# Nanobody replacements against a DUF7662 domain-containing protein

Target, the DUF7662 domain-containing protein from Alphaproteobacteria (possibly one domain of it): MSKYDPLRRFLRRRGTKDVLLTFNEIERIIGGFLPKAAEAPGWWSNTQSPERNRIQSAAWLDAGYHAEPCKERERIRFRQNIDPK

Starting nanobody, numbered straight along the chain rather than by an antibody scheme: QVQLVESGGGLVQAGGSLRLSCAASRRDSSIYAMAWFRQAPGKEREFVAKIDWSDGFTTYGDSVKGRFTISRDNAEYLVYLQMDSLKPEDTAVYYCAARATNRINPDAFPKLYWGQGTQVTVSS

Modelled complex:
Amino acid sequence: MSKYDPLRRFLRRRGTKDVLLTFNEIERIIGGFLPKAAEAPGWWSNTQSPERNRIQSAAWLDAGYHAEPCKERERIRFRQNIDPK
Amino acid sequence: QVQLVESGGGLVQAGGSLRLSCAASRRDSSIYAMAWFRQAPGKEREFVAKIDWSDGFTTYGDSVKGRFTISRDNAEYLVYLQMDSLKPEDTAVYYCAARATNRINPDAFPKLYWGQGTQVTVSS
């Protein structure tokens, strides 16, 4: 069970197209601090590869969202990852 | 920048109590949450308790709920950890941590800062 499972559950329950959360709000949801690595935009990447299996991105991707750091760096946008093809 | 200084660690018998303190000094940063973590030998650092500065909301790790209380001094960046009903498994180095915004570069992500730790030893 990942420390980010509460974020996955929160996003799945929310079900809206856009969810905007601050670092503090995310930290309240997970019940702790985000790691120092989260201070870099790359930590919020939506891609996973055989070389990189990120437990944090599994949480929002499994909930059906992509993460996007906002221009105001305190905030992360989670957008539903439903693209027409 | 944020500097954190822990104090109050020591040796205590099982069933006893200790109170830890953490004083933060800051320059060009605004602290919005402070927390305690602990690390026992051979184990990973474990979350203990967190307090949000704006509204005083508190969060506890499952292993310490009901025994530990985090609190703050409203007038200063001081946070306390009251540890009651101590057990030998609470033996660890206790670290203070703070999350703060960067006032020099407000577009930067909030940074995580750590103290150097204070030893708590609970004997049986």

Every structure and every outcome below was computed by a structure prediction model, and none has been checked by experiment.

1. The first mutant carried one replacement, Ala97→Tyr, in CDR3 of the nanobody. It ranked far lower than the starting design, which remained the reference. In the reference, the small Ala97 side chain rested against Phe33, an aromatic residue in a loop of the target. With tyrosine there, the model did not settle on a reliable placement of the nanobody, so no new contacts could be read. A likely reason is size: tyrosine is much bulkier than alanine and may not have fitted where a methyl group had lain against Phe33.

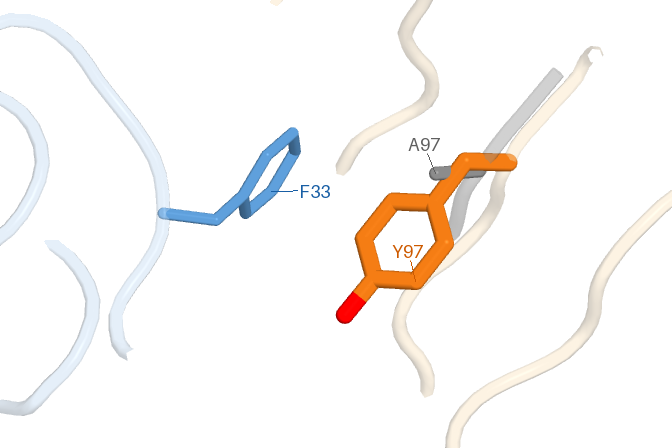
Close-up of Ala97→Tyr beside target Phe33, with the old side chain in gray, the new one in orange and the target residue in blue. Dashes in these pictures mark polar contacts in a single prediction; the discussion ignores those that don't recur across predictions.

2. The next mutant combined Ala35→Lys in CDR1 with Leu112→Val in CDR3. It was much less likely to bind, by the model, and the reference stayed as it was. Both original side chains lay against target Phe33, and the backbone of Leu112 also hydrogen-bonded to target Glu39, in a helix. No dependable placement emerged for the mutant. Lysine would have brought a long, charged side chain towards an aromatic residue, which may have been costly, but the pair was tested together and the blame cannot be divided.

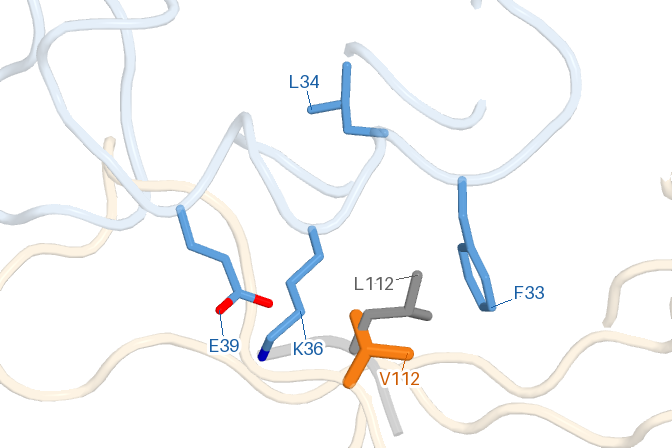
Close-up of Leu112→Val, laid onto the earlier design's pose, with target residues Phe33, Leu34, Lys36 and Glu39.

3. Here Lys50→Thr in CDR2 was paired with Arg99→Tyr in CDR3. The mutant came out far behind in the prediction, and the reference did not change. Lys50 had lain against target Phe33. Arg99 had done more: it touched Phe23 and Phe33, formed salt bridges with Glu27 and Glu39, and its side chain hydrogen-bonded to the backbone of Leu34. The mutant had no trustworthy pose to compare. Tyrosine is uncharged and could not have replaced the two salt bridges, a plausible part of the loss, though the change at Lys50 may have contributed.

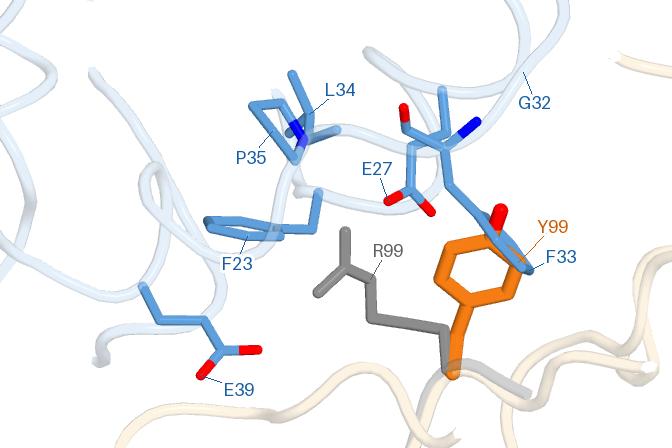
Close-up of Arg99→Tyr, laid onto the earlier design's pose, with target residues including Phe23, Glu27, Phe33, Leu34 and Glu39.

4. This mutant joined Phe57→Ala in CDR2 to Arg99→Lys in CDR3. The pair was predicted to diminish binding severely, so the reference was kept. Phe57 had rested against target Arg28, in a helix, and alanine offered far less surface for that contact. Lysine kept the positive charge of Arg99, yet the model still found no convincing placement. If the replacement at 99 mattered, charge alone was probably not enough there. The result could equally have owed something to the lost phenylalanine.

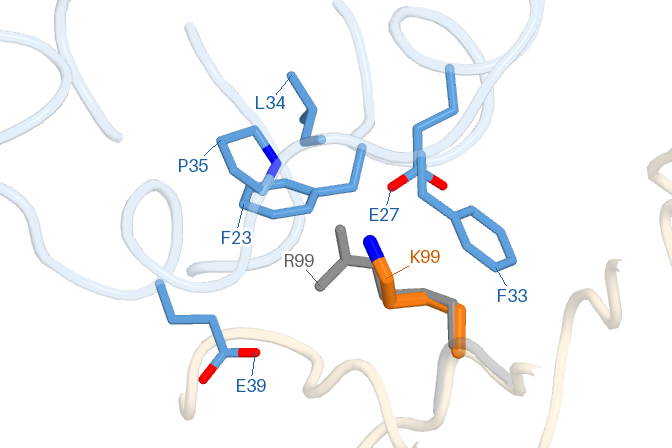
Close-up of Arg99→Lys, laid onto the earlier design's pose, with target residues including Phe23, Glu27, Phe33, Leu34 and Glu39.

5. A single replacement followed in CDR2: Asp52→Ser. The mutant ranked lower, by a plain margin rather than a huge one, and the reference stood. Asp52 had touched target Arg28 and formed a salt bridge with it. Ser52 had no lasting contact with the target, although the side chain of nearby Lys50 gained a hydrogen bond to the backbone of target Gly32. The simplest inference is that neutral serine could not replace the charge pairing with Arg28, and that the new hydrogen bond did not make up for it.

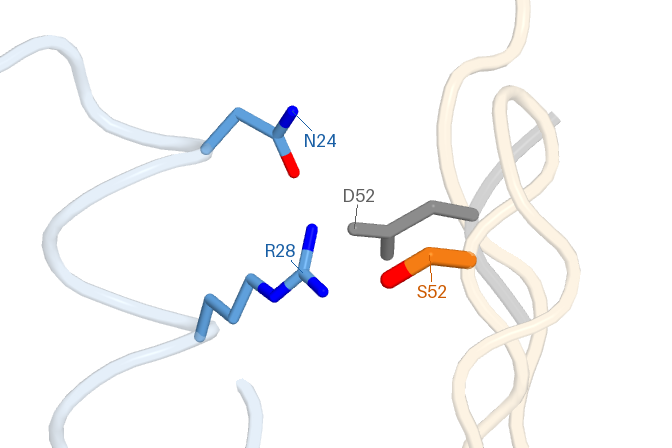
Close-up of Asp52→Ser, with target residues Asn24 and Arg28.

6. Two replacements came next, Asp52→Glu in CDR2 and Arg99→Tyr in CDR3. By the model, this mutant was far less likely to bind, and the reference was retained. Glutamate kept the negative charge that Asp52 had used against target Arg28, but on a longer side chain. Tyrosine again removed the positive charge that had faced target Glu27 and Glu39. The model gave no reliable pose. Loss of those salt bridges may have weighed heavily, but this mutant could not show whether glutamate at 52 was acceptable by itself.

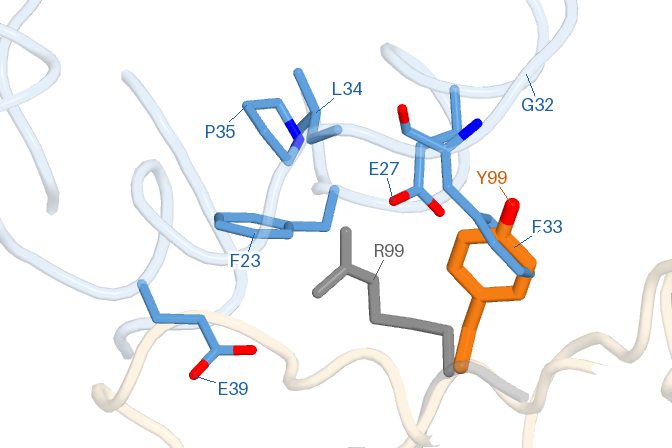
Close-up of Arg99→Tyr, laid onto the earlier design's pose, with target residues including Phe23, Glu27, Phe33, Leu34 and Glu39.

7. Ser54→Asp in CDR2 was tested together with Asp107→Ala in CDR3. The mutant came out ahead in the prediction and became the new reference. Position 54 had no steady contact with the target before or after, and position 107 only grazed Lys71 and Arg73, in a target loop, in both versions. Elsewhere, Tyr32 came to rest on target Phe23 and the backbone of Pro106 hydrogen-bonded to that of Arg73, while Phe47 lost contact with Gly31 and Gly32. The contacts at the replaced positions did not explain the gain, and neither replacement could be credited alone.

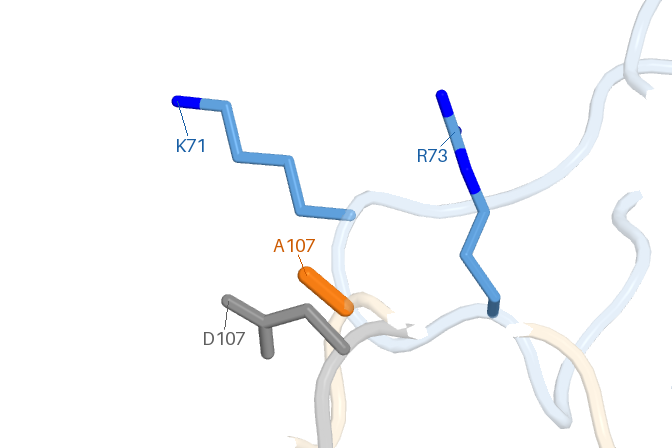
Close-up of Asp107→Ala, with target residues Lys71 and Arg73.

8. In CDR2, the replacement Trp53→Leu was made alone. It was predicted to boost binding, and the mutant took over as the reference. Neither tryptophan nor leucine had a steady contact with the target. The only listed change lay elsewhere, where Tyr32 no longer rested on target Phe23, and losing a contact hardly accounts for a better result. The contacts therefore left this gain unexplained. What it did show was that the large aromatic side chain at 53 was not needed for the predicted interface.

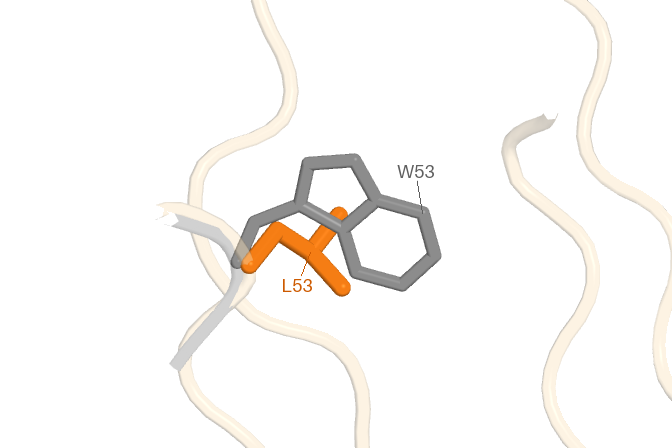
Close-up of Trp53→Leu, where no target residue is close enough to be drawn.

9. CDR1 was changed next, by Tyr32→Gly. The mutant ranked higher than the reference and replaced it. Tyr32 had lain against target Asn24 and hydrogen-bonded to target Glu27, both in a helix. Gly32, with no side chain beyond a hydrogen, made only slight contact with Asn24. In CDR3, Thr101 gained a hydrogen bond to target Glu74. That new bond may have helped, but the contacts did not clearly show why giving up the tyrosine was favorable.

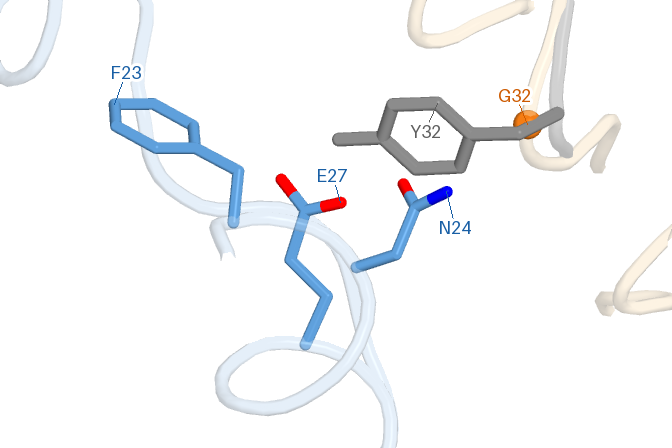
Close-up of Tyr32→Gly, with target residues Phe23, Asn24 and Glu27.

10. The same CDR1 position was then changed by Gly32→Glu. The prediction put this mutant far behind, and the reference kept glycine. Where Gly32 had only brushed target Asn24, the new glutamate sat near target Glu74, a residue of the same charge. Phe109 in CDR3 also lost its contact with target Trp44. Repulsion between the two negative charges is a reasonable explanation for at least part of the drop.

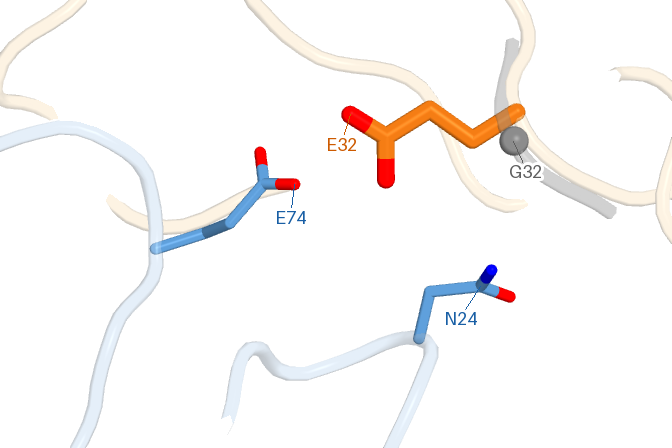
Close-up of Gly32→Glu, with target residues Asn24 and Glu74.

11. Phe57→Met in CDR2 and Arg99→Ala in CDR3 were made together. The mutant was predicted to bind far less well, and the reference was unchanged. Phe57 had rested on target Arg28. Arg99 had touched Phe23, Glu27 and Phe33, made salt bridges with Glu27 and Glu39, and used its side chain to hydrogen-bond to the backbone of Leu34. No credible placement was found for the mutant. Alanine is small and uncharged, so it could not have supplied those charged contacts, but methionine at 57 may also have played a part.

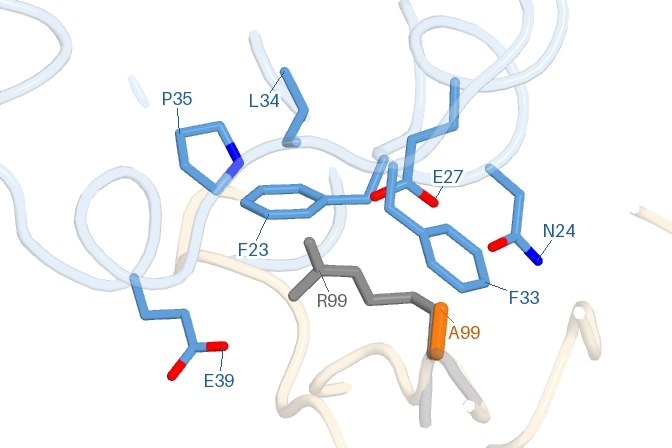
Close-up of Arg99→Ala, laid onto the earlier design's pose, with target residues including Phe23, Glu27, Phe33, Leu34 and Glu39.

12. This mutant paired Asp54→Gln in CDR2 with Leu112→Ser in CDR3. It ranked far below the reference, which was kept. Asp54 had only skimmed target Arg28, and Gln54 had no steady contact. At 112, serine retained the backbone hydrogen bond to target Glu39 and added another to the same residue, but lost leucine's contact with Phe33. Ala33 also came away from Phe33, and Thr101 lost its bond to Glu74. Swapping a greasy side chain for a small polar one beside Phe33 may have hurt, though the change at 54 clouds the reading.

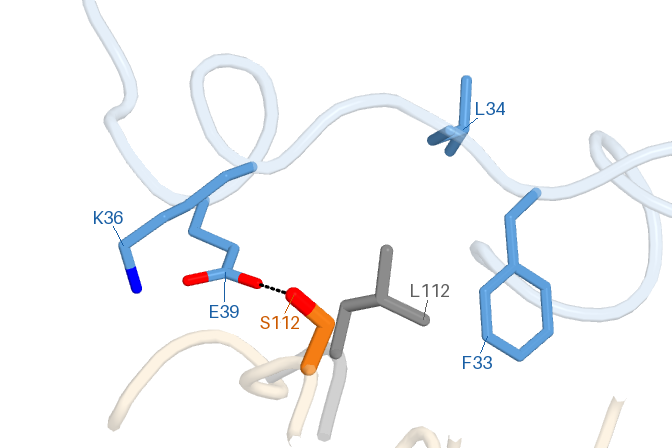
Close-up of Leu112→Ser, with target residues Phe33, Leu34, Lys36 and Glu39.

13. A lone CDR3 replacement, Ala108→Pro, followed. By the model, the mutant was much less likely to bind, and the reference stayed in place. Ala108 had made only slight contact with target Arg73, and Pro108 made equally slight contact with Glu74. The larger changes were next door: Pro106 lost its backbone hydrogen bond with Arg73, and Phe109 left Ala40 and Trp44 while gaining Ile76. Proline restricts the backbone, so it may have disturbed this stretch of the loop.

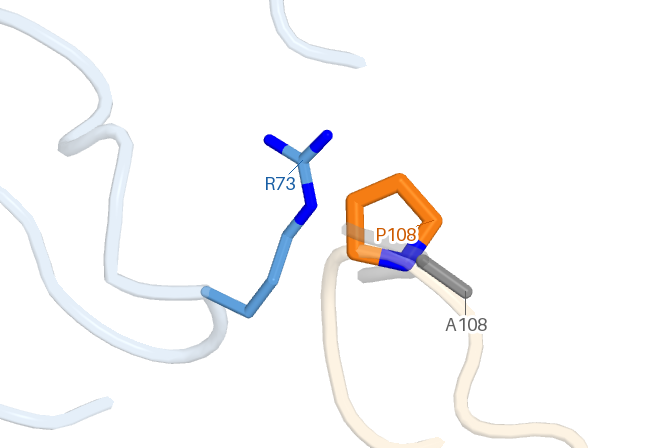
Close-up of Ala108→Pro, with target residue Arg73.

14. At the neighboring CDR3 position, the replacement was Phe109→Pro. The mutant finished about level with the reference, which was therefore left unchanged. Phe109 had touched seven target residues: Phe23, Glu39, Ala40, Pro41, Trp44, Pro69 and Arg73. Pro109 kept only Glu39 and Arg73, and Thr101 lost its hydrogen bond to Glu74. So many lost contacts might have been expected to cost more, and the remaining ones did not explain why they did not.

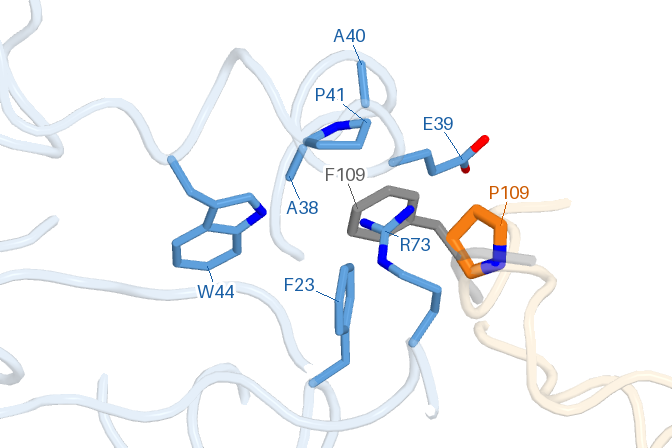
Close-up of Phe109→Pro, with target residues including Phe23, Glu39, Ala40, Pro41, Trp44 and Arg73.

15. The same position was next changed by Phe109→Asn. This mutant came out far behind in the prediction, and the reference retained phenylalanine. Asn109 still touched target Phe23 and Glu39, and its side chain hydrogen-bonded to the backbone of Glu39, but the contacts with Ala40, Pro41, Trp44, Pro69 and Arg73 were gone. So was the backbone bond between Pro106 and Arg73. Since nonpolar proline had held level, polarity may have mattered more here than lost bulk.

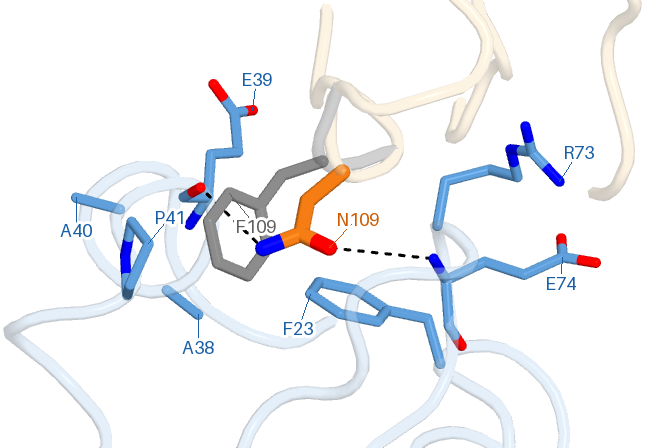
Close-up of Phe109→Asn, with target residues including Phe23, Glu39, Ala40, Pro41 and Arg73.

16. Leu112→Met, in CDR3, was made by itself. It was predicted to diminish binding greatly, and the reference was kept. Met112 still rested on target Phe33 and kept its backbone hydrogen bond to Glu39. Phe47 even gained contact with Gly31 and Gly32, and Lys50 formed a salt bridge with Glu27 while leaving Gly32. Nothing in these contacts explained so large a drop.

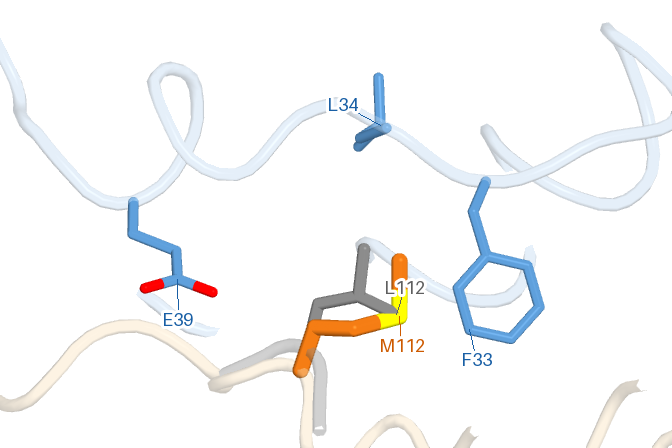
Close-up of Leu112→Met, with target residues Phe33, Leu34 and Glu39.

The overall best was the reference set by the Tyr32→Gly mutant, which also carried Ser54→Asp, Asp107→Ala and Trp53→Leu. It ranked far above the starting design, and the model placed it on the target with confidence.

Final nanobody: QVQLVESGGGLVQAGGSLRLSCAASRRDSSIGAMAWFRQAPGKEREFVAKIDLDDGFTTYGDSVKGRFTISRDNAEYLVYLQMDSLKPEDTAVYYCAARATNRINPAAFPKLYWGQGTQVTVSS

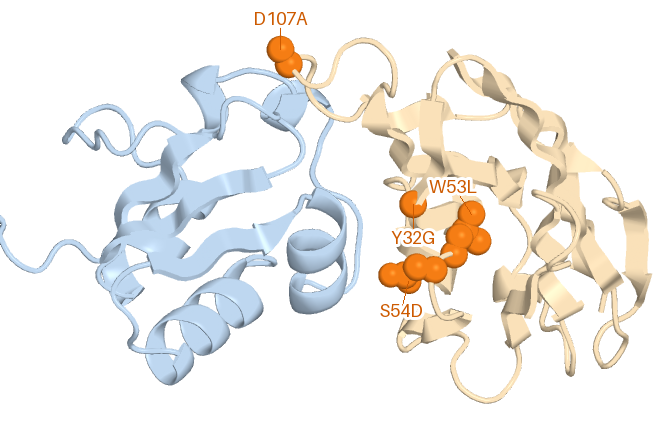
The whole final complex, with the target in pale blue, the nanobody in pale orange, and the side chains that differ from the start as orange spheres.

**What this target wants from a binder**

The predictions favored a nanobody that surrounded target Phe33 with closely fitted side chains. Ala33, Ala35, Phe37, Lys50, Ala97, Arg99 and Leu112 all touched it in the final design. Position 97 called for something small, since tyrosine alone was heavily penalized. Leucine was the best side chain tried at 112: methionine failed alone, and valine and serine failed in pairs. Lysine at 35 and threonine at 50 also appeared only in failed pairs, so they are doubtful rather than excluded.

Charge had to match the target. Arg99 faced Glu27 and Glu39, and every mutant that replaced it, with tyrosine, lysine or alanine, fell far behind. Each carried a second replacement, so the case for arginine is strong but not isolated. Asp52 paired with Arg28, and serine there was worse on its own. Asp55 made the same kind of pairing but was never varied. Phe57 also lay on Arg28, and its replacements were tested only alongside changes at 99.

At position 32, the predictions favored glycine over tyrosine and strongly disfavored glutamate, near Glu74. At 109, phenylalanine and proline were about equal, while polar asparagine was much worse. Proline at 108 was best avoided. Leucine suited 53 better than tryptophan, for no visible reason, and aspartate at 54 with alanine at 107 helped as a pair.